# Supplementary Note: Residue Changes at the Interface Between a Minibinder and an ECF Sigma Factor

## The target and its site

The target is an RNA polymerase sigma-70 factor of the ECF subfamily from *Hathewaya proteolytica*; the chain shown may be one domain of it. Sigma factors guide bacterial RNA polymerase to promoters.

Target sequence: MSVIPKKTGQSYKGVVDVDMLVMRARSKDKEAFVKLMELNMQSMYKVAKAYLKNDEDVADAIQDTILICYEKIGDLKKCKYFKTWMIRILINKCKDSLNLGKKIYFTDEILEVPVQEMDFDRMEFVELLKIVDEKYRTILLLYYLEGFNTREISEILELNEKTVQTRLSRGRDLFSKKYMMEMKGVGCR

The site lies toward the end of this chain. One helix supplies D121, R122, E124, F125 and L128, and further helical residues are Y143, Y144 and L145, with G147 in a loop. The last stretch supplies R172, F175, S176, Y179, M180, M183 and K184. The surface therefore mixes aromatic rings and methionines with acids at one edge and basic residues at others.

The binder is a 65-residue minibinder, a small helical protein.

Starting binder sequence: PSNLSEEELEVIFKFLFGDLDDDILERLARIIREHPDDVRRILRILGPMMMTREQREFVEERLSR

Predicted starting complex, target first:
């Protein structure tokens, strides 16, 4: 099993100590929490777009996630678990959105966090991942775009790690086969 | 359309998925030499998200000749 780290959550210019931001946010420092959400906005967009079709539902799921994180970040046991914890909340909100259909959004915004759209290159990759079924797509996205290892993915998705490993392997095979069909001009589903 | 065979595409994907065995690297180097534009096209989309620095260096050394 090969694990190749693809990305860290660290910002390059003006180095940001993410663990320090998490510690301050756990103490209800609003400015630290807003900064923490800004640093993770693209991750949240990538994940939500893999589940949800329209941008309104994506924005609603992200906003719900931000509110829950603000309310419950004090329950987080260790700063290093913040990103897996947040992504798990987001995925649950995306699944709620799919199950309930259109959601009437009632906003009582406690925090204003700038919403950033992902650039076209990252969206092109997310769109390519849609050629495989959701259960494989989610694992490929978390592994390759977000850089989680299989243990972290097992915690996010509430699956045992062997199931994650099997789905990652199968998802790779399915993705490459369907990509090759698309390259040859064969119809894509 | 691509000029890459199914076998050649499989090698590229094994490399992208982190299979860095000497056999895969040797075969990829041949594919890059023979079909550099096809390799560039695939890696424009998949490379930034899937390749480590080491994988990028391997490919870029061989594409820049």
């Amino acid at each position: 099993m090969s694990v190749i780290p693809k990305k860290t959550g660290q910002s390059y210019k003006g180095v940001v100590d993410v663990d320090m931001l998490v510690m301050r946010a756990r103490s209800k420092d609003k400015e630290a929490f807003v900064k923490l959400m800004e640093l993770n906005m693209q991750s949240m967009y990538k994940v939500a777009k893999a589940y949800l079709k329209n941008d309104e539902d994506v924005a609603d799921a992200i906003q719900d996630t931000i509110l829950i994180c603000y309310e419950k970040i004090g329950d987080l046991k260790k700063c290093k678990y913040f990103k897996t914890w947040m992504i798990r909340i987001l995925i649950n909100k995306c699944k709620d959105s799919l199950n309930l259909g259109k959601k009437i959004y009632f906003t009582d915004e406690i925090l204003e966090v700038p919403v950033q759209e992902m650039d076209f290159d990252r969206m092109e990759f997310v769109e390519l991942l849609k050629i495989v079924d959701e259960k494989y797509r989610t694992i490929l996205l978390l592994y390759y775009l977000e850089g989680f290892n299989t243990r972290e993915i097992s915690e996010i998705l509430e699956l045992n790690e062997k199931t994650v490993q099997t789905r990652l392997s199968r998802g790779r095979d399915l993705f490459s086969k369907k990509y090759m069909m698309e390259m040859k001009g064969v119809g894509c589903r | 359309p691509s000029n890459l065979s199914e076998e050649e595409l499989e090698v590229i994907f094994k490399f992208l998925f982190g299979d860095l065995d000497d056999d895969i690297l040797e075969r990829l180097a041949r594919i890059i030499r023979e079909h550099p534009d096809d390799v560039r096209r695939i890696l424009r989309i998949l490379g930034p998200m899937m390749m480590t620095r080491e994988q990028r260096e391997f490919v870029e050394e061989r594409l820049s000749r």

All structures and all verdicts on binding below come from computation, not from experiments, so whether any of these designs binds is unknown. Each round changes the parent, the best design so far, and is compared with it. For the starting design, the model gives no placement on the target that can be trusted, so its contacts cannot be read.

## The binder's loops and outer helix positions

Round 1 makes a single change, L4R, in the loop before the binder's helix 1. Predicted affinity falls, and the starting design remains the parent. The change swaps a greasy side chain for a long, positively charged one. Neither version is placed reliably on the target, so no contact accounts for the drop.

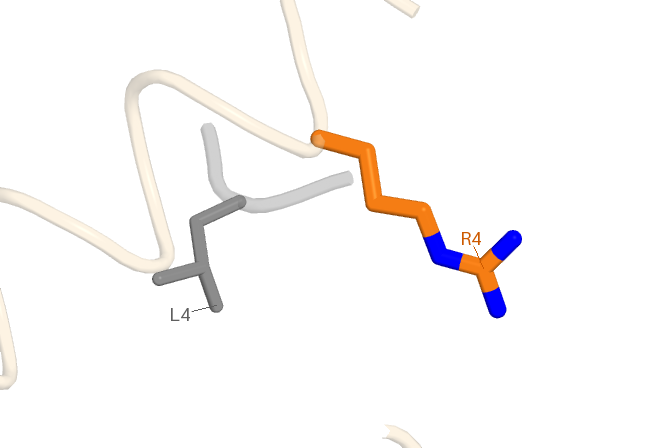
Close-up of L4R, with the old side chain in gray and the new one in orange; no target residue, which would be blue, is close enough to be drawn. Here and below, any dashes link polar atoms that lie close in one sampled model; the discussion ignores those that don't recur across predictions.

Round 2 combines S2H in the first loop, L9K in helix 1 and M50D in the loop after helix 3. The result is a poorer predicted binder, and none of the three changes is kept. Two of them put a charge where a greasy side chain had been, which may be costly if those positions face the target's hydrophobic surface. With no dependable placement before or after, that stays a guess, and the three effects cannot be separated.

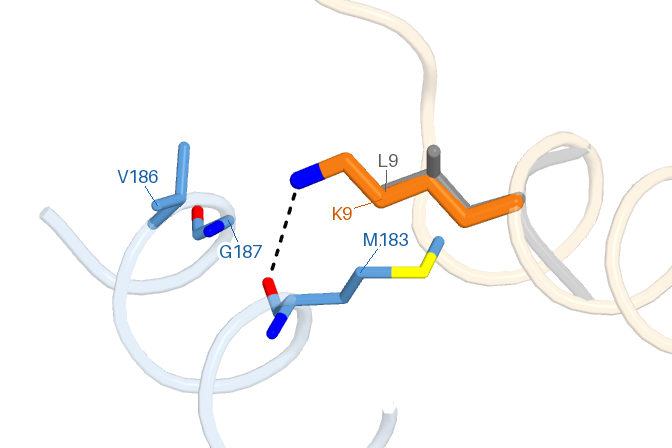
Close-up of L9K, the old binder laid onto the new pose, with target residues M183, V186 and G187.

Round 3 turns to helix 3 with I45V. Predicted binding is essentially unchanged, and the parent stays as it was. Valine is only slightly smaller than isoleucine and just as greasy, so a small effect is unsurprising. The contacts add nothing here, because both complexes are placed too uncertainly to read.

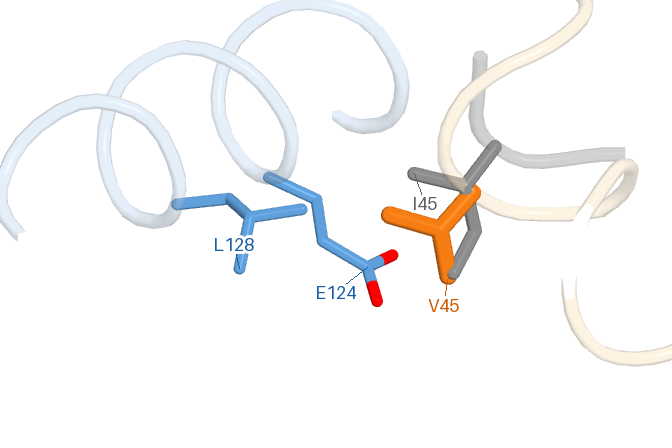
Close-up of I45V, with target residues E124 and L128.

Round 4 changes three separated positions: P1W at the start of the chain, F17E near the end of helix 1 and Q55W in helix 4. By the model, this variant is less likely to bind, and the parent is retained. Glutamate at position 17 replaces an aromatic ring with a negative charge, a drastic switch in character that may contribute. The two added tryptophans could matter as well, and no trustworthy contacts exist to divide the blame.

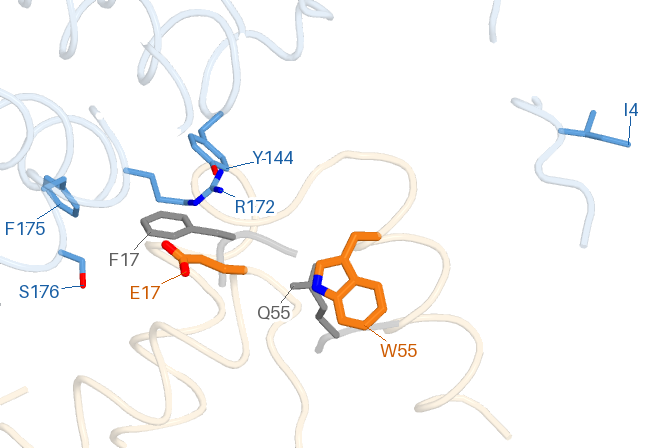
Close-up of F17E and Q55W, with target residues I4, Y144, R172, F175 and S176.

Round 5 makes the change R41K in helix 3. It leaves predicted affinity about where it was, so the parent keeps its arginine. Both side chains are long and positively charged, which probably explains why the swap matters so little. Neither pose is firm enough to show what the residue touches.

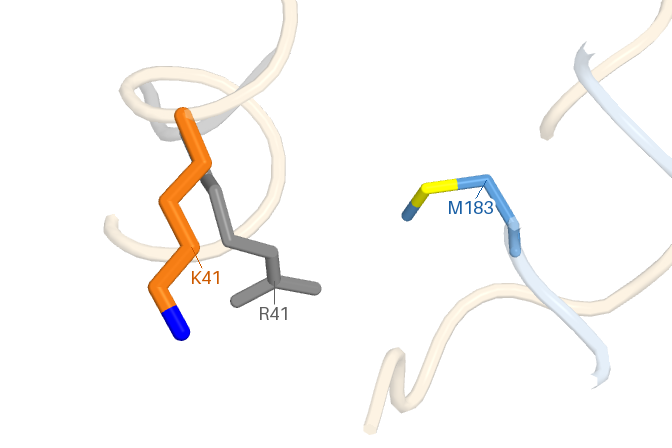
Close-up of R41K, with target residue M183.

## Helix 1 and the target's final helix

Round 6 returns to position 9 in helix 1, this time with L9F. Predicted binding is improved, and L9F is carried forward into a new parent. The complex is now placed with confidence, and the new F9 lies against the target's Y179, M180, M183 and K184. The old leucine's contacts are unknown, so a direct comparison is not possible. A larger, aromatic side chain plausibly offers more surface to this largely greasy patch.

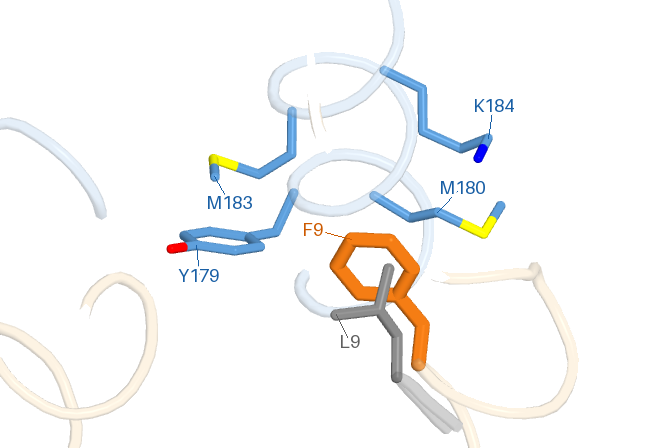
Close-up of L9F, with target residues Y179, M180, M183 and K184.

Round 7 tests F17Y alone, near the end of helix 1. Predicted affinity falls sharply, and the parent keeps phenylalanine. In the parent, F17 rests against the target's Y144 and R172; with tyrosine, the model no longer settles on a reliable placement. The only addition is a polar hydroxyl group on a ring of similar size. The contacts do not explain why so small a change should have so large an effect.

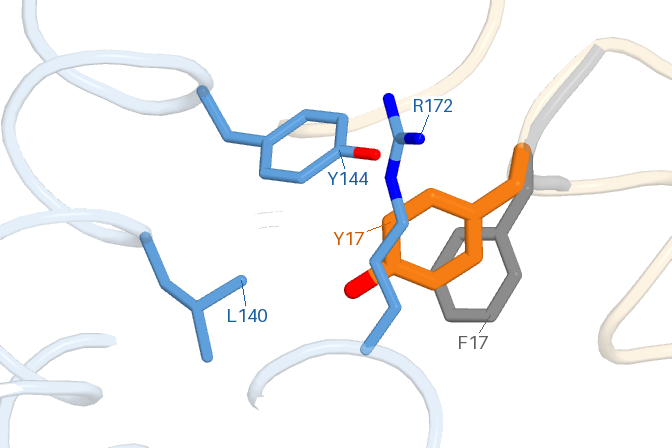
Close-up of F17Y, the variant laid onto the earlier design's pose, with target residues L140, Y144 and R172.

Round 8 puts a proline into helix 3 with I42P. The variant is a poorer predicted binder, and I42 stays in the parent. This isoleucine had been packed against the target's Y179, a contact that can no longer be read with confidence. Proline fits badly within a helix, so the change probably disturbs the binder's own shape as well as removing a greasy side chain.

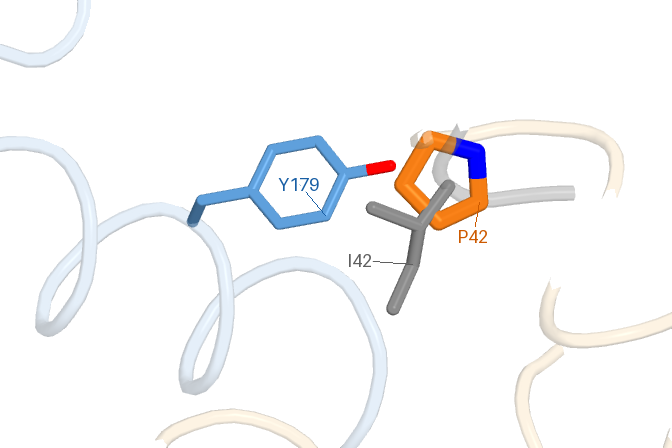
Close-up of I42P, with target residue Y179.

Round 9 brings together P1M in the first loop, F17Y in helix 1 and D38E in helix 3. By the model, the trio is far less likely to bind than the parent, which is left unaltered. P1 had only brushed the target's M183 and K184, and D38 had no lasting contact with the target. F17 was the one with a firm hold, on Y144 and R172. F17Y also did badly by itself, so it may account for much of the loss, though this round cannot prove it.

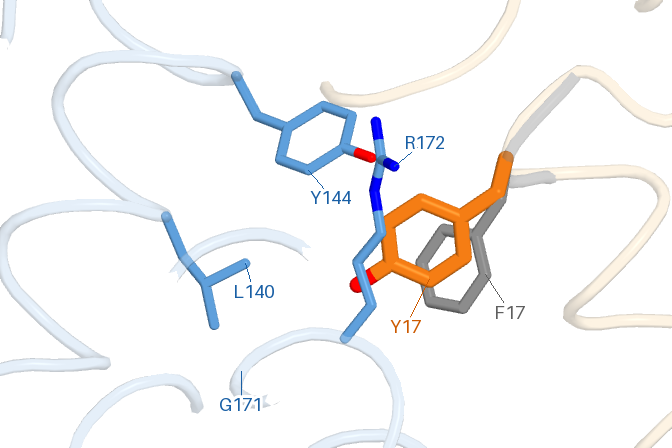
Close-up of F17Y, the variant laid onto the earlier design's pose, with target residues L140, Y144, G171 and R172.

## Helix 3 and the start of the chain

Round 10 makes one change, P48V, at the far end of helix 3. There is no real difference in predicted binding, and P48 remains in the parent. Neither proline nor valine holds a lasting contact with the target here. Nearby, the binder's I45 picks up packing against the target's D121, but that gain brings no visible benefit. A side chain that hardly meets the target would be expected to have little influence.

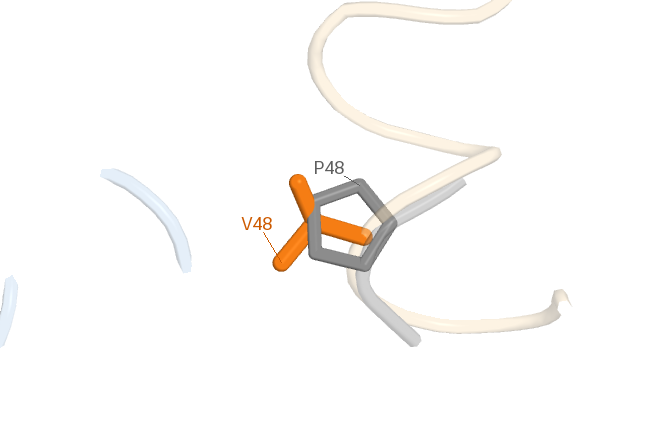
Close-up of P48V, with no target residue close enough to be drawn.

Round 11 applies L4N in the first loop together with I42F and L46Q in helix 3. Predicted affinity drops by a large margin, and all three changes are set aside. In the parent, L4 makes a hydrogen bond to K184 through its own backbone, I42 packs on Y179, and L46 sits among F125, L128, F175 and Y179. None of these contacts can be read reliably in the variant. Polar glutamine seems ill suited to the greasy, aromatic surroundings of L46, but the drop belongs to the group.

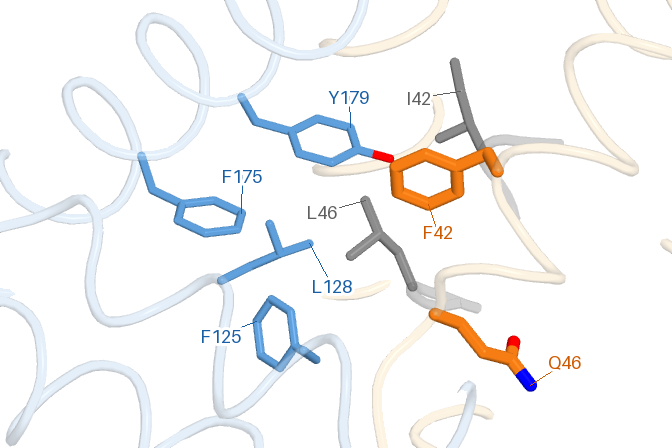
Close-up of L46Q and I42F, with target residues F125, L128, F175 and Y179.

Round 12 changes L4E in the first loop, F17Q in helix 1 and I42V in helix 3. This is a much poorer predicted binder, and the parent stands. The backbone hydrogen bond from L4 to K184, the packing of F17 on Y144 and R172, and that of I42 on Y179 all lose their reliable placement. Glutamine lacks the aromatic ring that F17 offers, a likely weakness beside Y144. How much each change costs remains open.

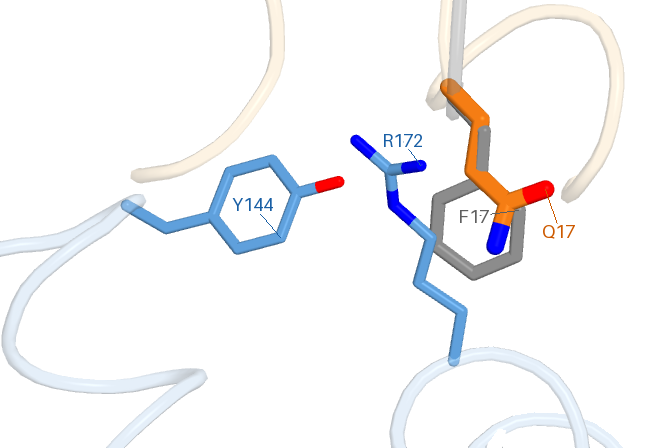
Close-up of F17Q, the variant laid onto the earlier design's pose, with target residues Y144 and R172.

Round 13 combines P1M, F17Y and P48V. Predicted binding is improved, and all three join L9F in the new parent. M1 now packs on K184, where P1 had made only slight contact. Y17 keeps the packing on Y144 and R172, and its side chain adds a hydrogen bond to the backbone of R172. V48 grazes D121, and I45 packs on that same residue. The new polar contact may help, yet F17Y alone did far worse and P48V alone changed little against the same parent. The gain therefore belongs to the combination, and P1M has no test of its own.

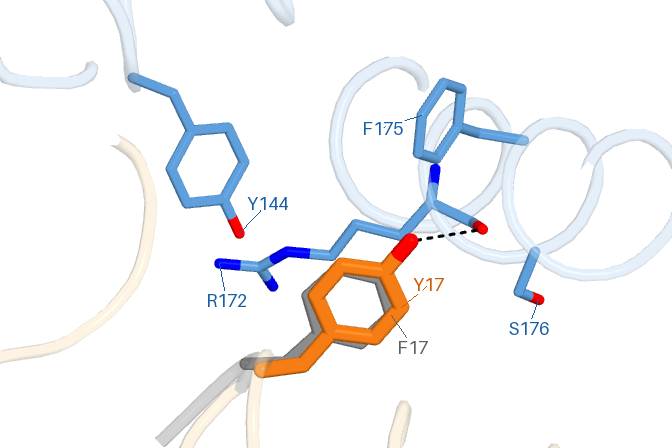
Close-up of F17Y, with target residues Y144, R172, F175 and S176.

## The acidic edge and the Y143–Y144 side

Round 14 revisits helix 3 with I45F. Predicted affinity falls steeply, and isoleucine is kept. In the parent, I45 packs on D121, E124 and F125; once phenylalanine replaces it, the model loses its confident placement. The new side chain is greasy too, so lost hydrophobic character is not the issue. Its greater bulk is the more likely problem, in keeping with the little effect of the smaller valine in the starting design.

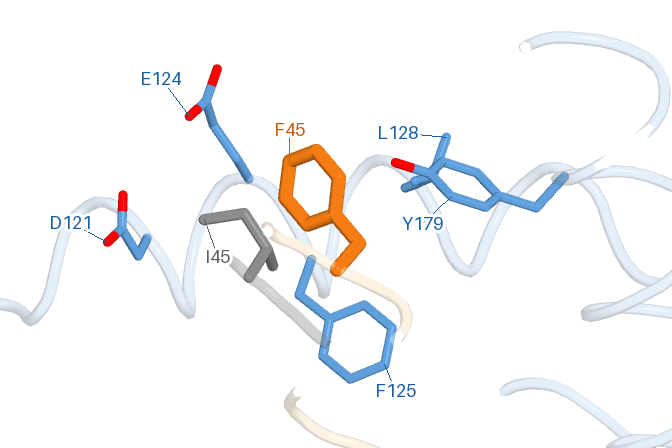
Close-up of I45F, with target residues D121, E124, F125, L128 and Y179.

Round 15 joins F9Y in helix 1 with R41M and L46A in helix 3. The model rates the variant far less likely to bind, so the parent is unchanged. F9 had packed on Y179, M180, M183 and K184, and L46 on F125, F175 and Y179, while R41 merely skimmed M183. Alanine is much smaller than leucine and probably leaves the aromatic patch poorly filled. The other two changes may also contribute, and no dependable pose remains to sort them out.

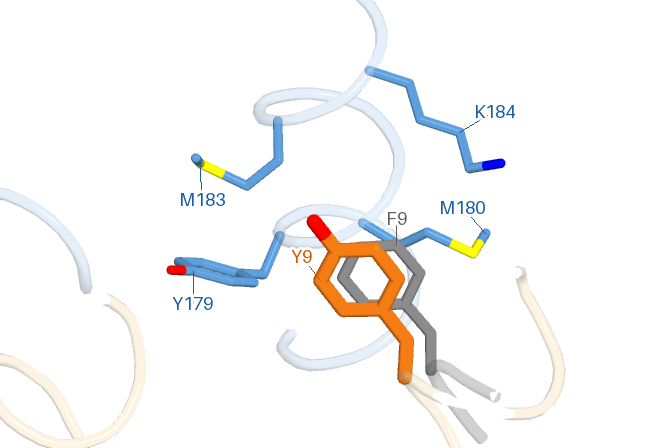
Close-up of F9Y, with target residues Y179, M180, M183 and K184.

Round 16 changes the loop after helix 3 with M51K. It gives a better predicted binder, and K51 enters the parent. The methionine had no lasting hold on the target, whereas the lysine side chain hydrogen-bonds to the backbone of Y143 and packs on Y143 and Y144. Lysine's long stem and polar end plausibly suit this mixed surface. Elsewhere, E10 gains packing on M180, and V48 on R122 and F125. S2 and E6 give up contacts with M183 and M180, and the backbone hydrogen bond from L4 to K184 disappears.

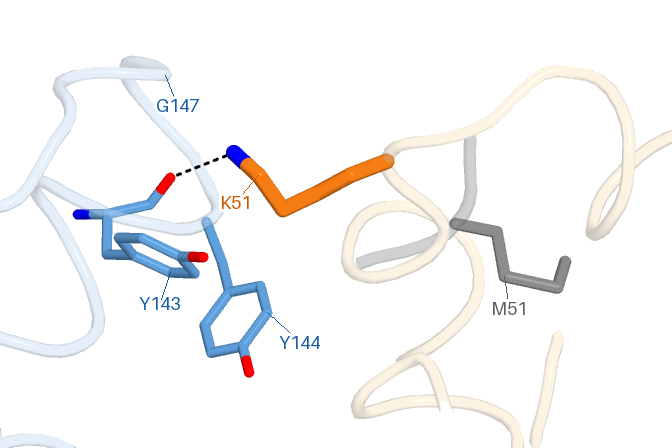
Close-up of M51K, the old binder laid onto the new pose, with target residues Y143, Y144 and G147.

Round 17 combines F13L and Y17F in helix 1 with M49F in helix 3. Predicted binding is reduced, and the parent keeps its own three residues. L13 still touches S176 and Y179 and gains M180, but loses F175. F17 packs on Y144 and R172 without the hydrogen bond that Y17 makes to the backbone of R172. F49 meets the same F125, Y144 and F175 as M49. R44 and I45 gain packing on D121, and V48 on Y144, while E10 loses M180. The missing hydrogen bond is a plausible cost, though not one this round isolates.

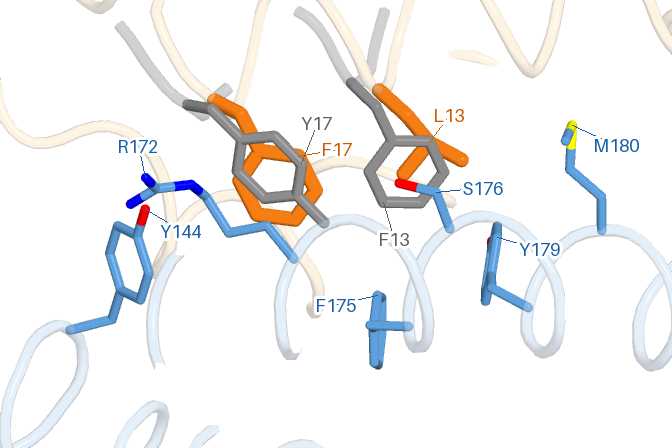
Close-up of F13L and Y17F, with target residues Y144, R172, F175, S176, Y179 and M180.

## The assembled interface

The best design overall is the parent left after round 17. It carries P1M, L9F, F17Y, P48V and M51K, and is a far better predicted binder than the starting design.

Final binder sequence: MSNLSEEEFEVIFKFLYGDLDDDILERLARIIREHPDDVRRILRILGVMMKTREQREFVEERLSR

Its modelled interface is placed with confidence. Helix 1 supplies F9, E10, F13 and Y17, helix 3 supplies I42, R44, I45, L46, V48 and M49, and the following loop adds K51. R44 forms a salt bridge with D121 and E124 of the target, a pairing of opposite charges at the acidic edge.

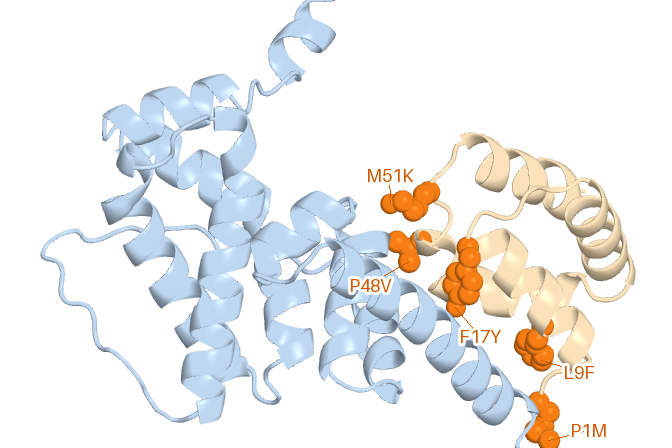
The whole final complex, with the target in pale blue, the binder in pale orange and the side chains that differ from the start as orange spheres.

## What this target wants from a binder

The predictions favor a greasy core built from two binder helices. Position 9 should carry phenylalanine against Y179, M180 and M183: it improves on leucine, while lysine and tyrosine appear only in groups that do worse. F13, I42, L46 and M49 fill the surface around F125, F175 and Y179. Proline at 42 is predicted to hurt by itself. Polar or much smaller replacements at 46 look risky, though they were never tried alone.

Position 45 favors a medium-sized, greasy side chain. Valine made little difference in the starting design, whereas phenylalanine was predicted to be very harmful later.

Around this core, the predictions favor polar groups that meet specific partners. K51 reaches the backbone of Y143 and has the clearest support, as a single change. R44 suits the acids D121 and E124, although no round tests it. Y17 reaches the backbone of R172, but its value depends on context: it fared badly alone and well alongside P1M and P48V. Valine at 48 is tolerated by itself and packs on the target in the final design.

The patterns to avoid are a proline inside helix 3, extra bulk at position 45, and charged or polar side chains placed against the aromatic core. Leucine at position 4 is also best left alone, since every variant that changed it did worse, but its contacts do not show why.